A histidine on a helix is the landmark of this site on the UPF0235 protein C15orf40 homolog from Rhabditida, a surface that also takes in neighbouring strands and loops. The binder is a 119-residue nanobody, numbered sequentially along its chain. All structures and binding effects described here are computed, and none is measured.

Target sequence: MKSSKKGAKAGGTKEAPPPAKALSAISINDKGQVVLRIHAKPGAKKSVVTDIGAEEIGVAIAAPPRDGAANEELVSAMMEFLGLRKAEIDFDKGAKSRSKVLLVSTSRFSKEDIEAKLHQCVADK

Starting nanobody: EVQLVESGGGLVQAGGSLRLSCAASGFTSDPASMYWYRQAPGKQRVVVASIAEDDYWWYSNSVKGRFTISRDNAKNTVYLQMNSLKPEDTAVYYCARFDLTDGGVIVHWGQGTQVTVSS

This is the structural model for those sequences.
């Protein structure tokens, strides 16, 4: 069964709020950094954002399913997707997990700008 | 054969409303990430709204509070209710569907529907 309560149910015209969750896919921490929670999918032909859900951002990663290569490619791809400089993005957690956390530290873009950029990077394909 | 067909575009005066539909055929019945984009003449295609596999929704700042994305999985259709339309909303509106694959994602685009908002 999907985590979404709308998987097989007939939809209405009414806006459906997302389920309540403990952590958002995109949030701001106490240090003012934008926190990105990633569901990593290594072994892809091309790095691409696959889904932006309530709890995680799905990212296909053009690297072998080995921690070091996938982690480096994830950071590089996200820099490119978001137009960030190397100093503005850091790998925080999940080196050996498919659930990874990146931290964005920038004064050039707000959290809302980051959200829009993630959603927009799909349109460029 | 998979296909996305947008409809519901047209000419409307500023302040008016339109409801766009995106009917999907040839896909599985499972929910997928669906997007509405728009492209004004001479501009890049930009994201307007999305609805994720888990029904989480997102809106660009330019349309937040005026547009509502929704879907009817039984009809395999995604909607964009557009209220309080402005001339700057004039564009071709496209829906897109993201289908996950083993190695990434395949993005399917509709042909687009024209929305023209006169002042």
């Amino acid at each position: 069964m999907k985590s979404s309560k709308k998987g097989a149910k007939a939809g209405g015209t009414k806006e459906a709020p997302p389920p309540a969750k403990a952590l958002s896919a995109i949030s701001i921490n106490d240090k003012g950094q934008v926190v990105l929670r990633i569901h990593a999918k290594p072994g892809a032909k091309k790095s691409v954002v696959t889904d932006i859900g309530a709890e995680e951002i799905g990212v296909a990663i053009a690297a072998p399913p080995r921690d070091g290569a996938a982690n480096e490619e994830l950071v590089s791809a996200m820099m490119e997707f978001l137009g960030l400089r190397k100093a503005e993005i850091d790998f925080d957690k999940g080196a050996k997990s498919r659930s990874k956390v990146l931290l964005v530290s920038t004064s050039r873009f707000s959290k809302e700008d980051i959200e829009a950029k993630l959603h927009q990077c799909v349109a460029d394909k | 054969e998979v296909q996305l067909v947008e409809s519901g575009g047209g000419l409307v005066q500023a302040g008016g409303s339109l409801r766009l539909s995106c009917a999907a055929s040839g896909f599985t019945s499972d929910p997928a990430s669906m997007y509405w984009y728009r492209q004004a003449p001479g501009k890049q295609r930009v994201v307007v709204a999305s609805i994720a596999e888990d029904d989480y929704w997102w809106y660009s700042n330019s349309v937040k509070g005026r547009f509502t994305i929704s879907r009817d999985n039984a009809k395999n259709t995604v909607y964009l209710q557009m209220n309080s339309l402005k001339p700057e909303d004039t564009a071709v509106y496209y829906c897109a569907r993201f289908d996950l694959t083993d190695g990434g994602v395949i993005v399917h685009w509709g042909q687009g529907t024209q929305v023209t908002v006169s002042s």

The histidine is target His119, which the nanobody surrounds with Tyr35, Val47, Ser50 and Trp58. CDR2 lies along target Asp51 to Ala54, while CDR3 reaches target Lys45, Val48, Thr50 and Val122. Every edit is made in the nanobody, and each mutant is compared with the working design, the best sequence up to that point.

## Mutant 1

In silico, the affinity of p.Tyr35Trp + p.Leu100Asn declines relative to the starting design. Binder Tyr35 rests against target His119 and hydrogen-bonds to it, while binder Leu100 covers target Thr50. The mutant cannot be placed reliably. A bulkier indole may crowd the histidine, or a polar amide may substitute poorly for leucine.

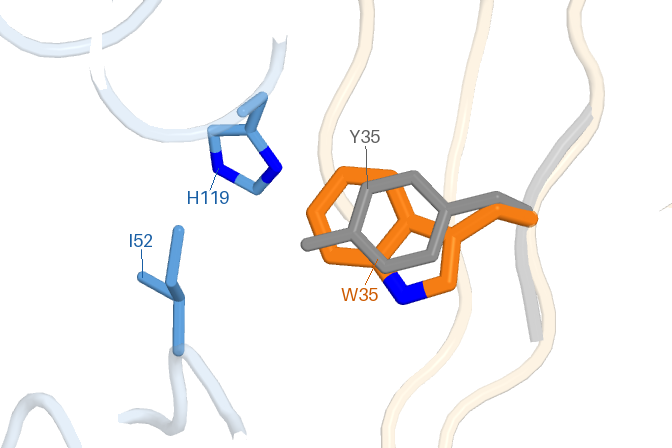
The p.Tyr35Trp edit is overlaid on the earlier pose, with the old side chain gray, the new one orange, and target Ile52 and His119 blue. Throughout, dashed lines are the polar contacts of just the one model drawn; the text goes by what most predictions agree on, which may be fewer bonds.

## Mutant 2

For p.Ser29Arg + p.Tyr56Leu + p.Gly104Arg, the predicted binding outcome against the working design is a large loss. Binder Ser29 has no stable partner, but Tyr56 lies against target Gly53 and Ala54, and binder Gly104 grazes target Ala44 and Ala60. No dependable structure emerges, so the loss of a flat ring and crowding at 104 are only possible causes.

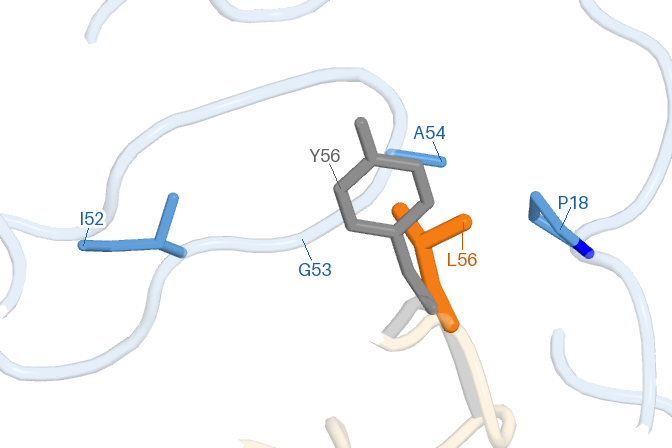
The p.Tyr56Leu edit is overlaid on the earlier pose beside target Pro18, Ile52, Gly53 and Ala54.

## Mutant 3

The next mutant, p.Tyr56Trp + p.Gly103Ser + p.Val105Ser, is modelled as a looser binder than the working design. Besides enlarging the ring at 56, it alters binder Gly103, which shares a backbone hydrogen bond with target Lys45, and binder Val105, which sits on target Val48 and Thr50. Its placement is uncertain, though the serines could restrict the loop and weaken its nonpolar packing.

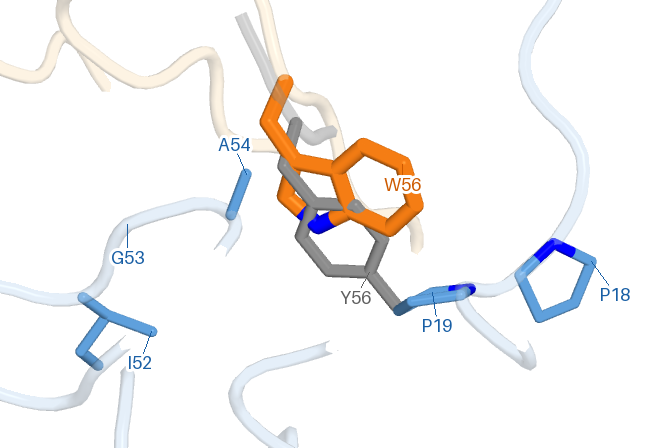
The p.Tyr56Trp edit appears with target Pro18, Pro19 and Ile52 to Ala54.

## Mutant 4

With p.Glu53Leu, computed affinity improves greatly over the working design. Binder Glu53 presses a negative charge against target Asp51, whereas Leu53 makes no persistent contact in this model, suggesting that the benefit is relief of repulsion. The nanobody shifts, and its Tyr56 gains packing against target Ile52 and His119 and a hydrogen bond to the latter. Binder Ser33, Ser50 and Gly103 lose their hydrogen bonds, so removing an unfavourable charge can apparently outweigh such losses. This mutant becomes the working design.

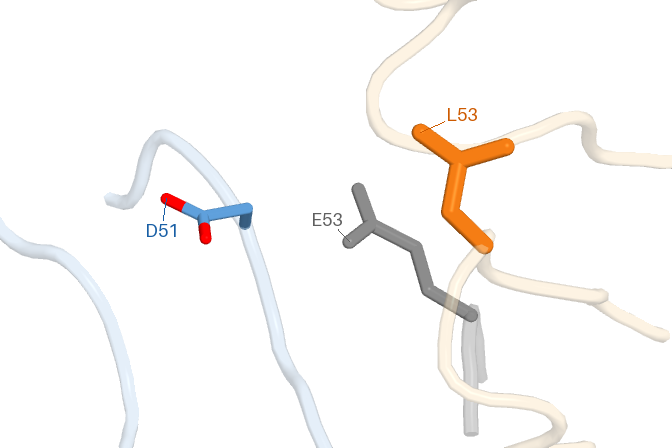
The p.Glu53Leu edit appears with target Asp51.

## Mutant 5

The predicted outcome for p.Tyr35Arg + p.Asp102Glu, set against the working design, is a gain in binding. In a shifted pose, binder Arg35 keeps the tyrosine's interactions with target His119, adds a hydrogen bond to that residue's backbone and reaches target Val122. Binder position 102 has no lasting contact before or after. The long, hydrogen-donating arginine is the likelier contributor, although the edits are not tested apart. Both are carried forward.

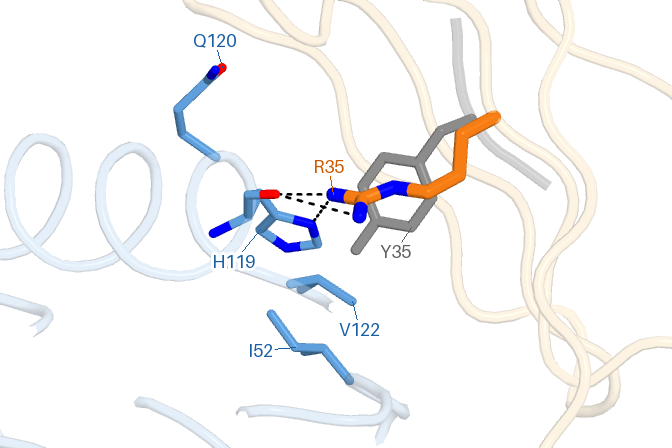
The p.Tyr35Arg edit is shown with target Ile52, His119, Gln120 and Val122.

## Mutant 6

The single edit p.Asp30Asn yields a nanobody expected to bind more loosely than the working design. Neither side chain engages the target steadily, and binder Val105 even gains packing against target Val48. The contacts do not explain the decline, and Asp30 stays.

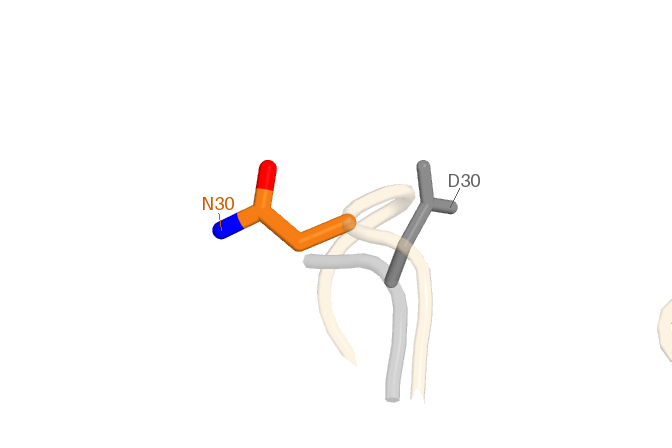
The p.Asp30Asn edit is shown with the old binder laid onto the new pose and no target residue near enough to draw.

## Mutant 7

In silico, the affinity of p.Asp54Glu + p.Gly104Arg + p.Val105Ile falls far below that of the working design. Beforehand, binder Asp54 hydrogen-bonds to the backbone of target Ala54, binder Gly104 skims target Val48, Thr50 and Ala60, and binder Val105 meets target Thr50 and Ala123. All three edits add size, so crowding is plausible, but there is no trustworthy pose to confirm it.

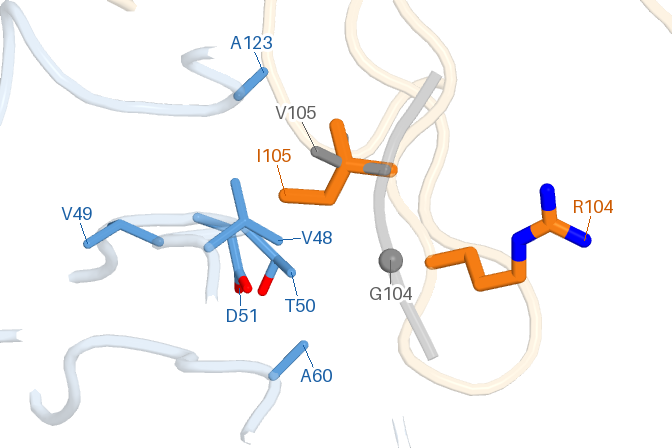
The p.Gly104Arg + p.Val105Ile edits are overlaid on the earlier pose near target Val48, Thr50, Ala60 and Ala123.

## Mutant 8

For p.Arg35Glu + p.Tyr56Phe, the computed result is a large loss of binding relative to the working design. Both original residues hydrogen-bond to target His119. Glutamate cannot donate to a backbone carbonyl as arginine can, and phenylalanine lacks the tyrosine hydroxyl. The hold on the histidine may therefore suffer twice, although the mutant's geometry remains unresolved.

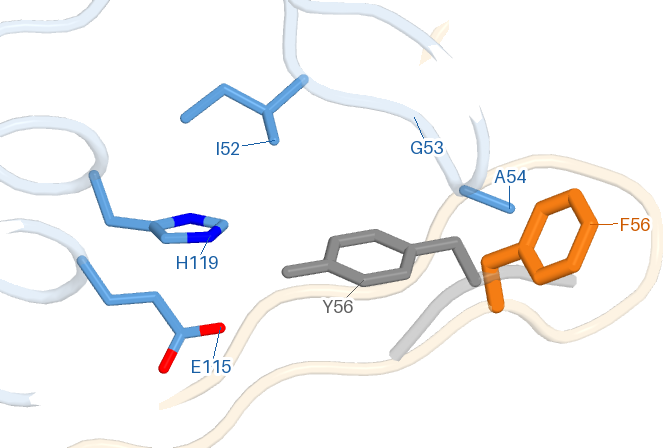
The p.Tyr56Phe edit is overlaid on the earlier pose with target Ile52 to Ala54, Glu115 and His119.

## Mutant 9

The combination p.Trp57Thr + p.Phe98Val + p.Ile106Asp is predicted to bind more tightly than the working design. Binder position 57 gives up its contact with target Lys14, position 98 keeps target Val122 but releases Ala123, and position 106 has no stable partner in either form.

As the pose adjusts, binder Val107 takes up target Ala123 and binder Asp54 settles against target Gly53, while binder Arg35 loses its packing on target His119. Trimming two aromatic residues may let the surfaces seat better, but no single edit can be credited. All three enter the working design.

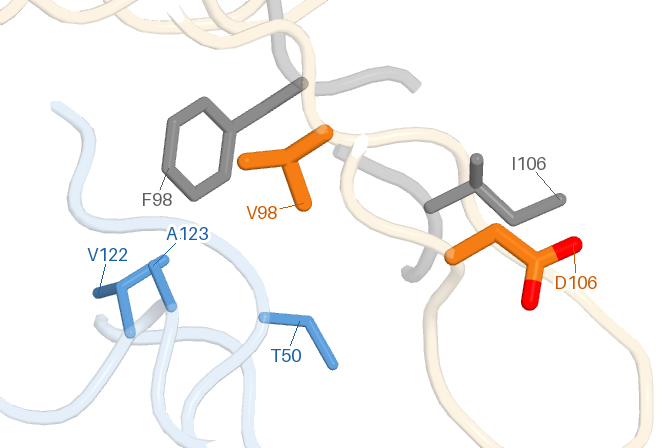
The p.Phe98Val + p.Ile106Asp edits appear with target Thr50, Val122 and Ala123.

## Mutant 10

With p.Ala52Arg + p.Gly104Ile, modelled affinity drops sharply from the working design. Binder Ala52 only brushes target Asp51 to Gly53, whereas Arg52 packs there and forms a salt bridge with Asp51. Binder position 104 trades glancing contact with target Thr50 and Ala60 for a light touch on Lys45.

The nanobody moves, bringing its Ala32 and Ser33 onto target Thr50 and Asp51. Meanwhile binder Leu53 loses the backbone hydrogen bond and packing it has by now acquired with target Asp51, and binder Asp54 leaves target Gly53. A salt bridge seemingly cannot repay the displacement that accompanies this added bulk.

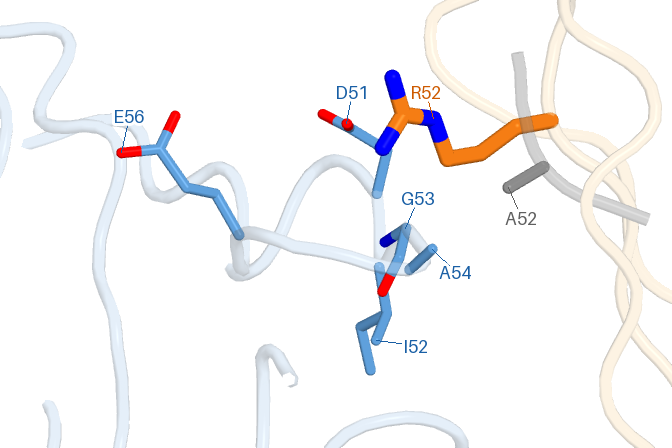
The p.Ala52Arg edit is shown with target Asp51 to Ala54 and Glu56.

## Mutant 11

Compared with the working design, p.Arg35Tyr + p.Asp54Glu + p.Tyr56Val gives a predicted loss of binding. Binder Tyr35 touches target His119 and Val122 but lacks arginine's bond to the histidine backbone. Binder Glu54 abandons target Gly53 and Ala54, and Val56 reaches only the alanine. Binder Leu53 also loses its backbone bond. New hydrogen bonds from binder Tyr37 to the target helix, and packing of binder Trp58 on target Glu115, appear insufficient to compensate.

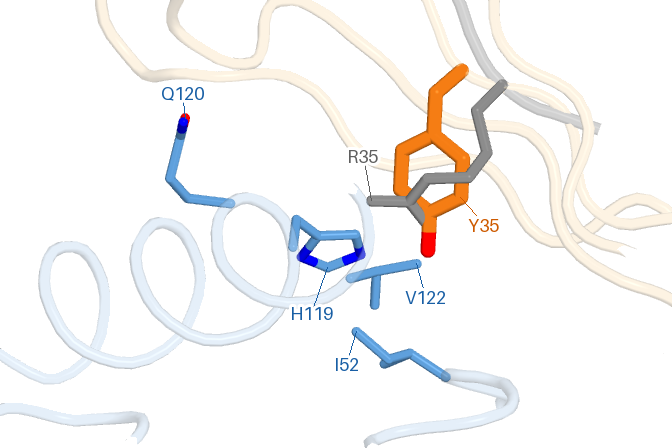
The p.Arg35Tyr edit appears with target Ile52, His119, Gln120 and Val122.

## Mutant 12

The pair p.Arg35Met + p.Tyr56Arg produces a binder computed to be looser than the working design. Binder Met35 retains contact with target Val122 but cannot bond to the His119 backbone. Binder Arg56 still covers target Gly53 and Ala54 and adds a salt bridge to target Glu115, which binder Trp58 now also touches. The lost hydrogen bond, the lost ring or both may be worth more than these additions.

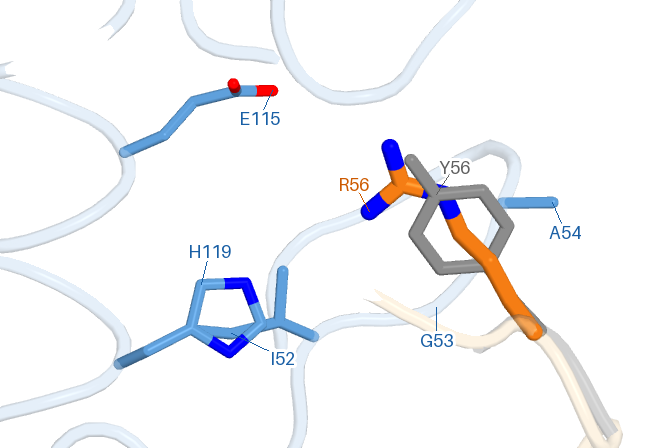
The p.Tyr56Arg edit is shown with target Ile52 to Ala54, Glu115 and His119.

## Mutant 13

In silico, the affinity of p.Ser33Asn + p.Trp58Gly + p.Gly103Asn declines steeply relative to the working design. Glycine at 58 removes the broad indole lying on target Ala116 and His119. The other edits alter residues that hydrogen-bond to target Asp51 and Lys45. With three regions changed and no credible pose, the blame cannot be divided.

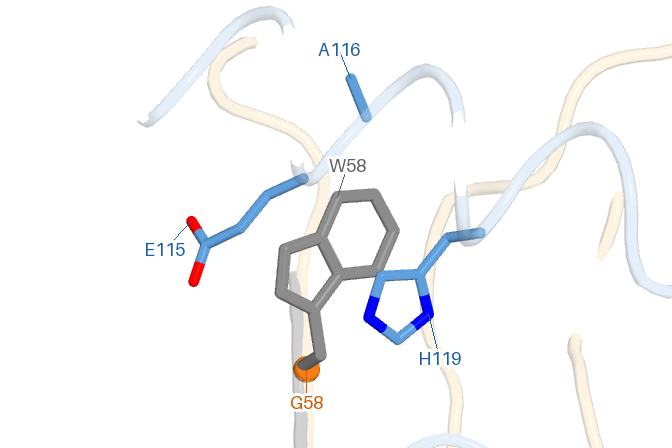
The p.Trp58Gly edit is overlaid on the earlier pose near target Glu115, Ala116 and His119.

## Mutant 14

The expected binding outcome for p.Val98Asp + p.Gly103Phe is a large loss against the working design. Binder Asp98 scarcely reaches target Val122, a nonpolar neighbour better suited to valine. Binder Phe103 leans on target Lys45 but lacks glycine's backbone hydrogen bond. Binder Arg35 also loses its bond to target His119, and binder Val107 parts from target Ala123, suggesting that the disturbance spreads.

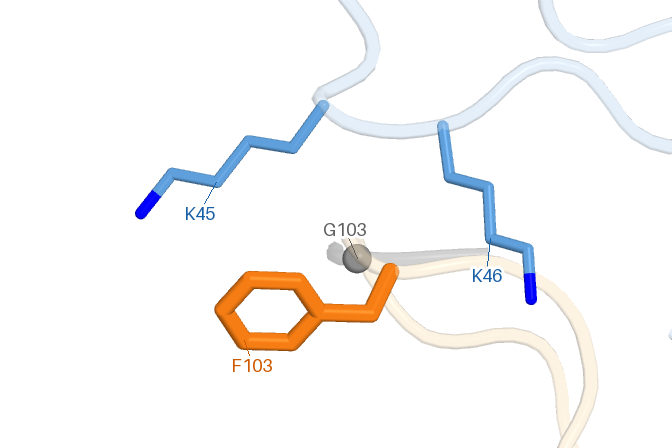
The p.Gly103Phe edit appears with target Lys45 and Lys46, the old binder laid onto the new pose.

## Mutant 15

On its own, p.Tyr56Phe is predicted to bind about as tightly as the working design. Either ring covers target Gly53 and Ala54, so the hydroxyl seems dispensable here. This casts suspicion on p.Arg35Glu in mutant 8, with the caveat that binder Tyr56 hydrogen-bonds to target His119 in that background and no longer does. The working design keeps tyrosine.

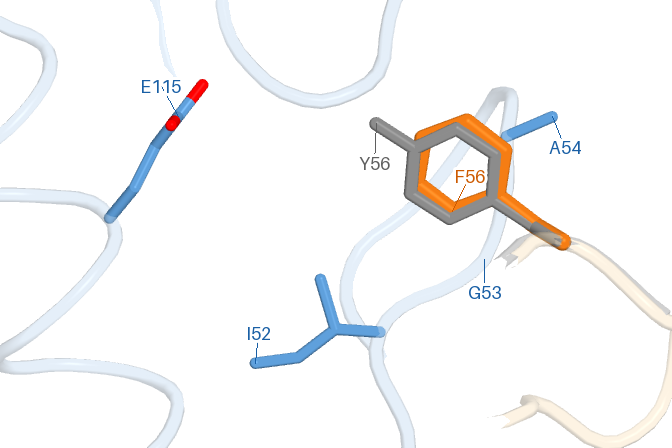
The p.Tyr56Phe edit is shown with target Ile52 to Ala54 and Glu115.

## Mutant 16

With p.Ala52Asn + p.Asp54Tyr + p.Gly103Gln, computed affinity falls far short of the working design. Binder Ala52 and Asp54 lie along target Asp51 to Ala54, the aspartate bonding to the backbone, while binder Gly103 pairs with target Lys45. Larger side chains may obstruct these close approaches, but the complex is too uncertain to show how.

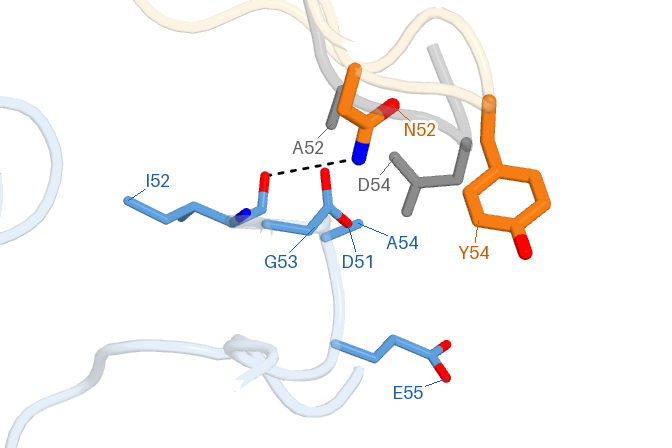
The p.Ala52Asn + p.Asp54Tyr edits appear with target Asp51 to Glu55.

## Mutant 17

For p.Ser50Leu + p.Gly103Trp, the modelled outcome is a large loss of binding relative to the working design. Leucine cannot reproduce the hydrogen bond from binder Ser50 to target His119, and tryptophan may hinder the backbone pairing with target Lys45. No reliable arrangement is found, and either edit could be responsible.

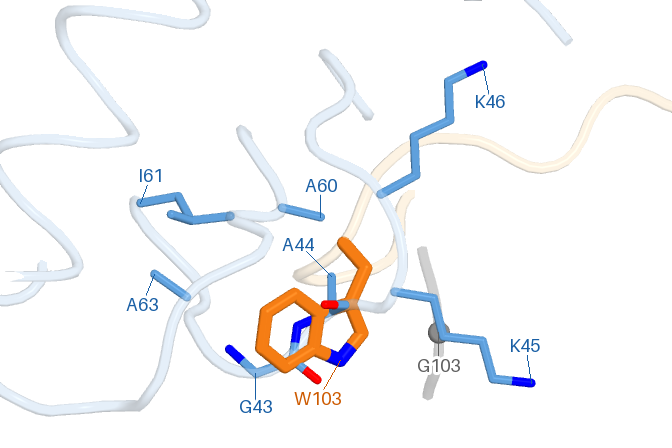
The p.Gly103Trp edit is overlaid on the earlier pose near target Gly43 to Lys46, Ala60, Ile61 and Ala63.

## The resulting design and its site

Mutant 9 is the best of the series and is predicted to bind far better than the start. In full, it carries p.Tyr35Arg + p.Glu53Leu + p.Trp57Thr + p.Phe98Val + p.Asp102Glu + p.Ile106Asp.

Final nanobody: EVQLVESGGGLVQAGGSLRLSCAASGFTSDPASMRWYRQAPGKQRVVVASIALDDYTWYSNSVKGRFTISRDNAKNTVYLQMNSLKPEDTAVYYCARVDLTEGGVDVHWGQGTQVTVSS

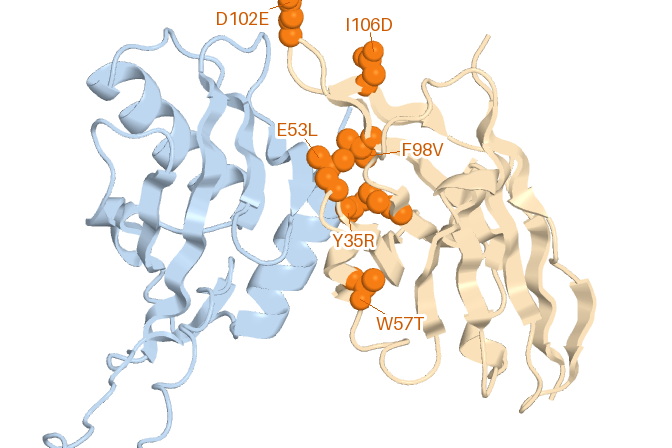
The whole final complex shows the target in pale blue, the binder in pale orange and the side chains that differ from the start as orange spheres.

At the target helix, the predictions favour enclosing His119 with both hydrogen bonds and nonpolar surface. Binder Arg35 bonds to its backbone, Ser50 offers a small hydroxyl, and Val47 and Trp58 supply packing. The backbones of binder Arg45 and Val47 hold target Gln120, while binder Val98, Val107, Tyr37 and Trp109 cover target Val122 and Ala123.

Along the target strand and loop, the clearest preference is for uncharged leucine over glutamate at binder 53, beside target Asp51, which binder Ser33 also engages. The models further favour a small residue at binder 52, aspartate at 54, and tyrosine or phenylalanine at 56. In CDR3, they favour nonpolar Leu100 and Val105 against the target's Val48 and Thr50 patch, with glycine at 103 and 104.

Every mutant replacing either glycine is predicted to bind less well, though always alongside other edits. With the same caution, the predictions argue against acids at binder 35 and 98, against removing Trp58, and against gaining a salt bridge at the expense of backbone hydrogen bonds.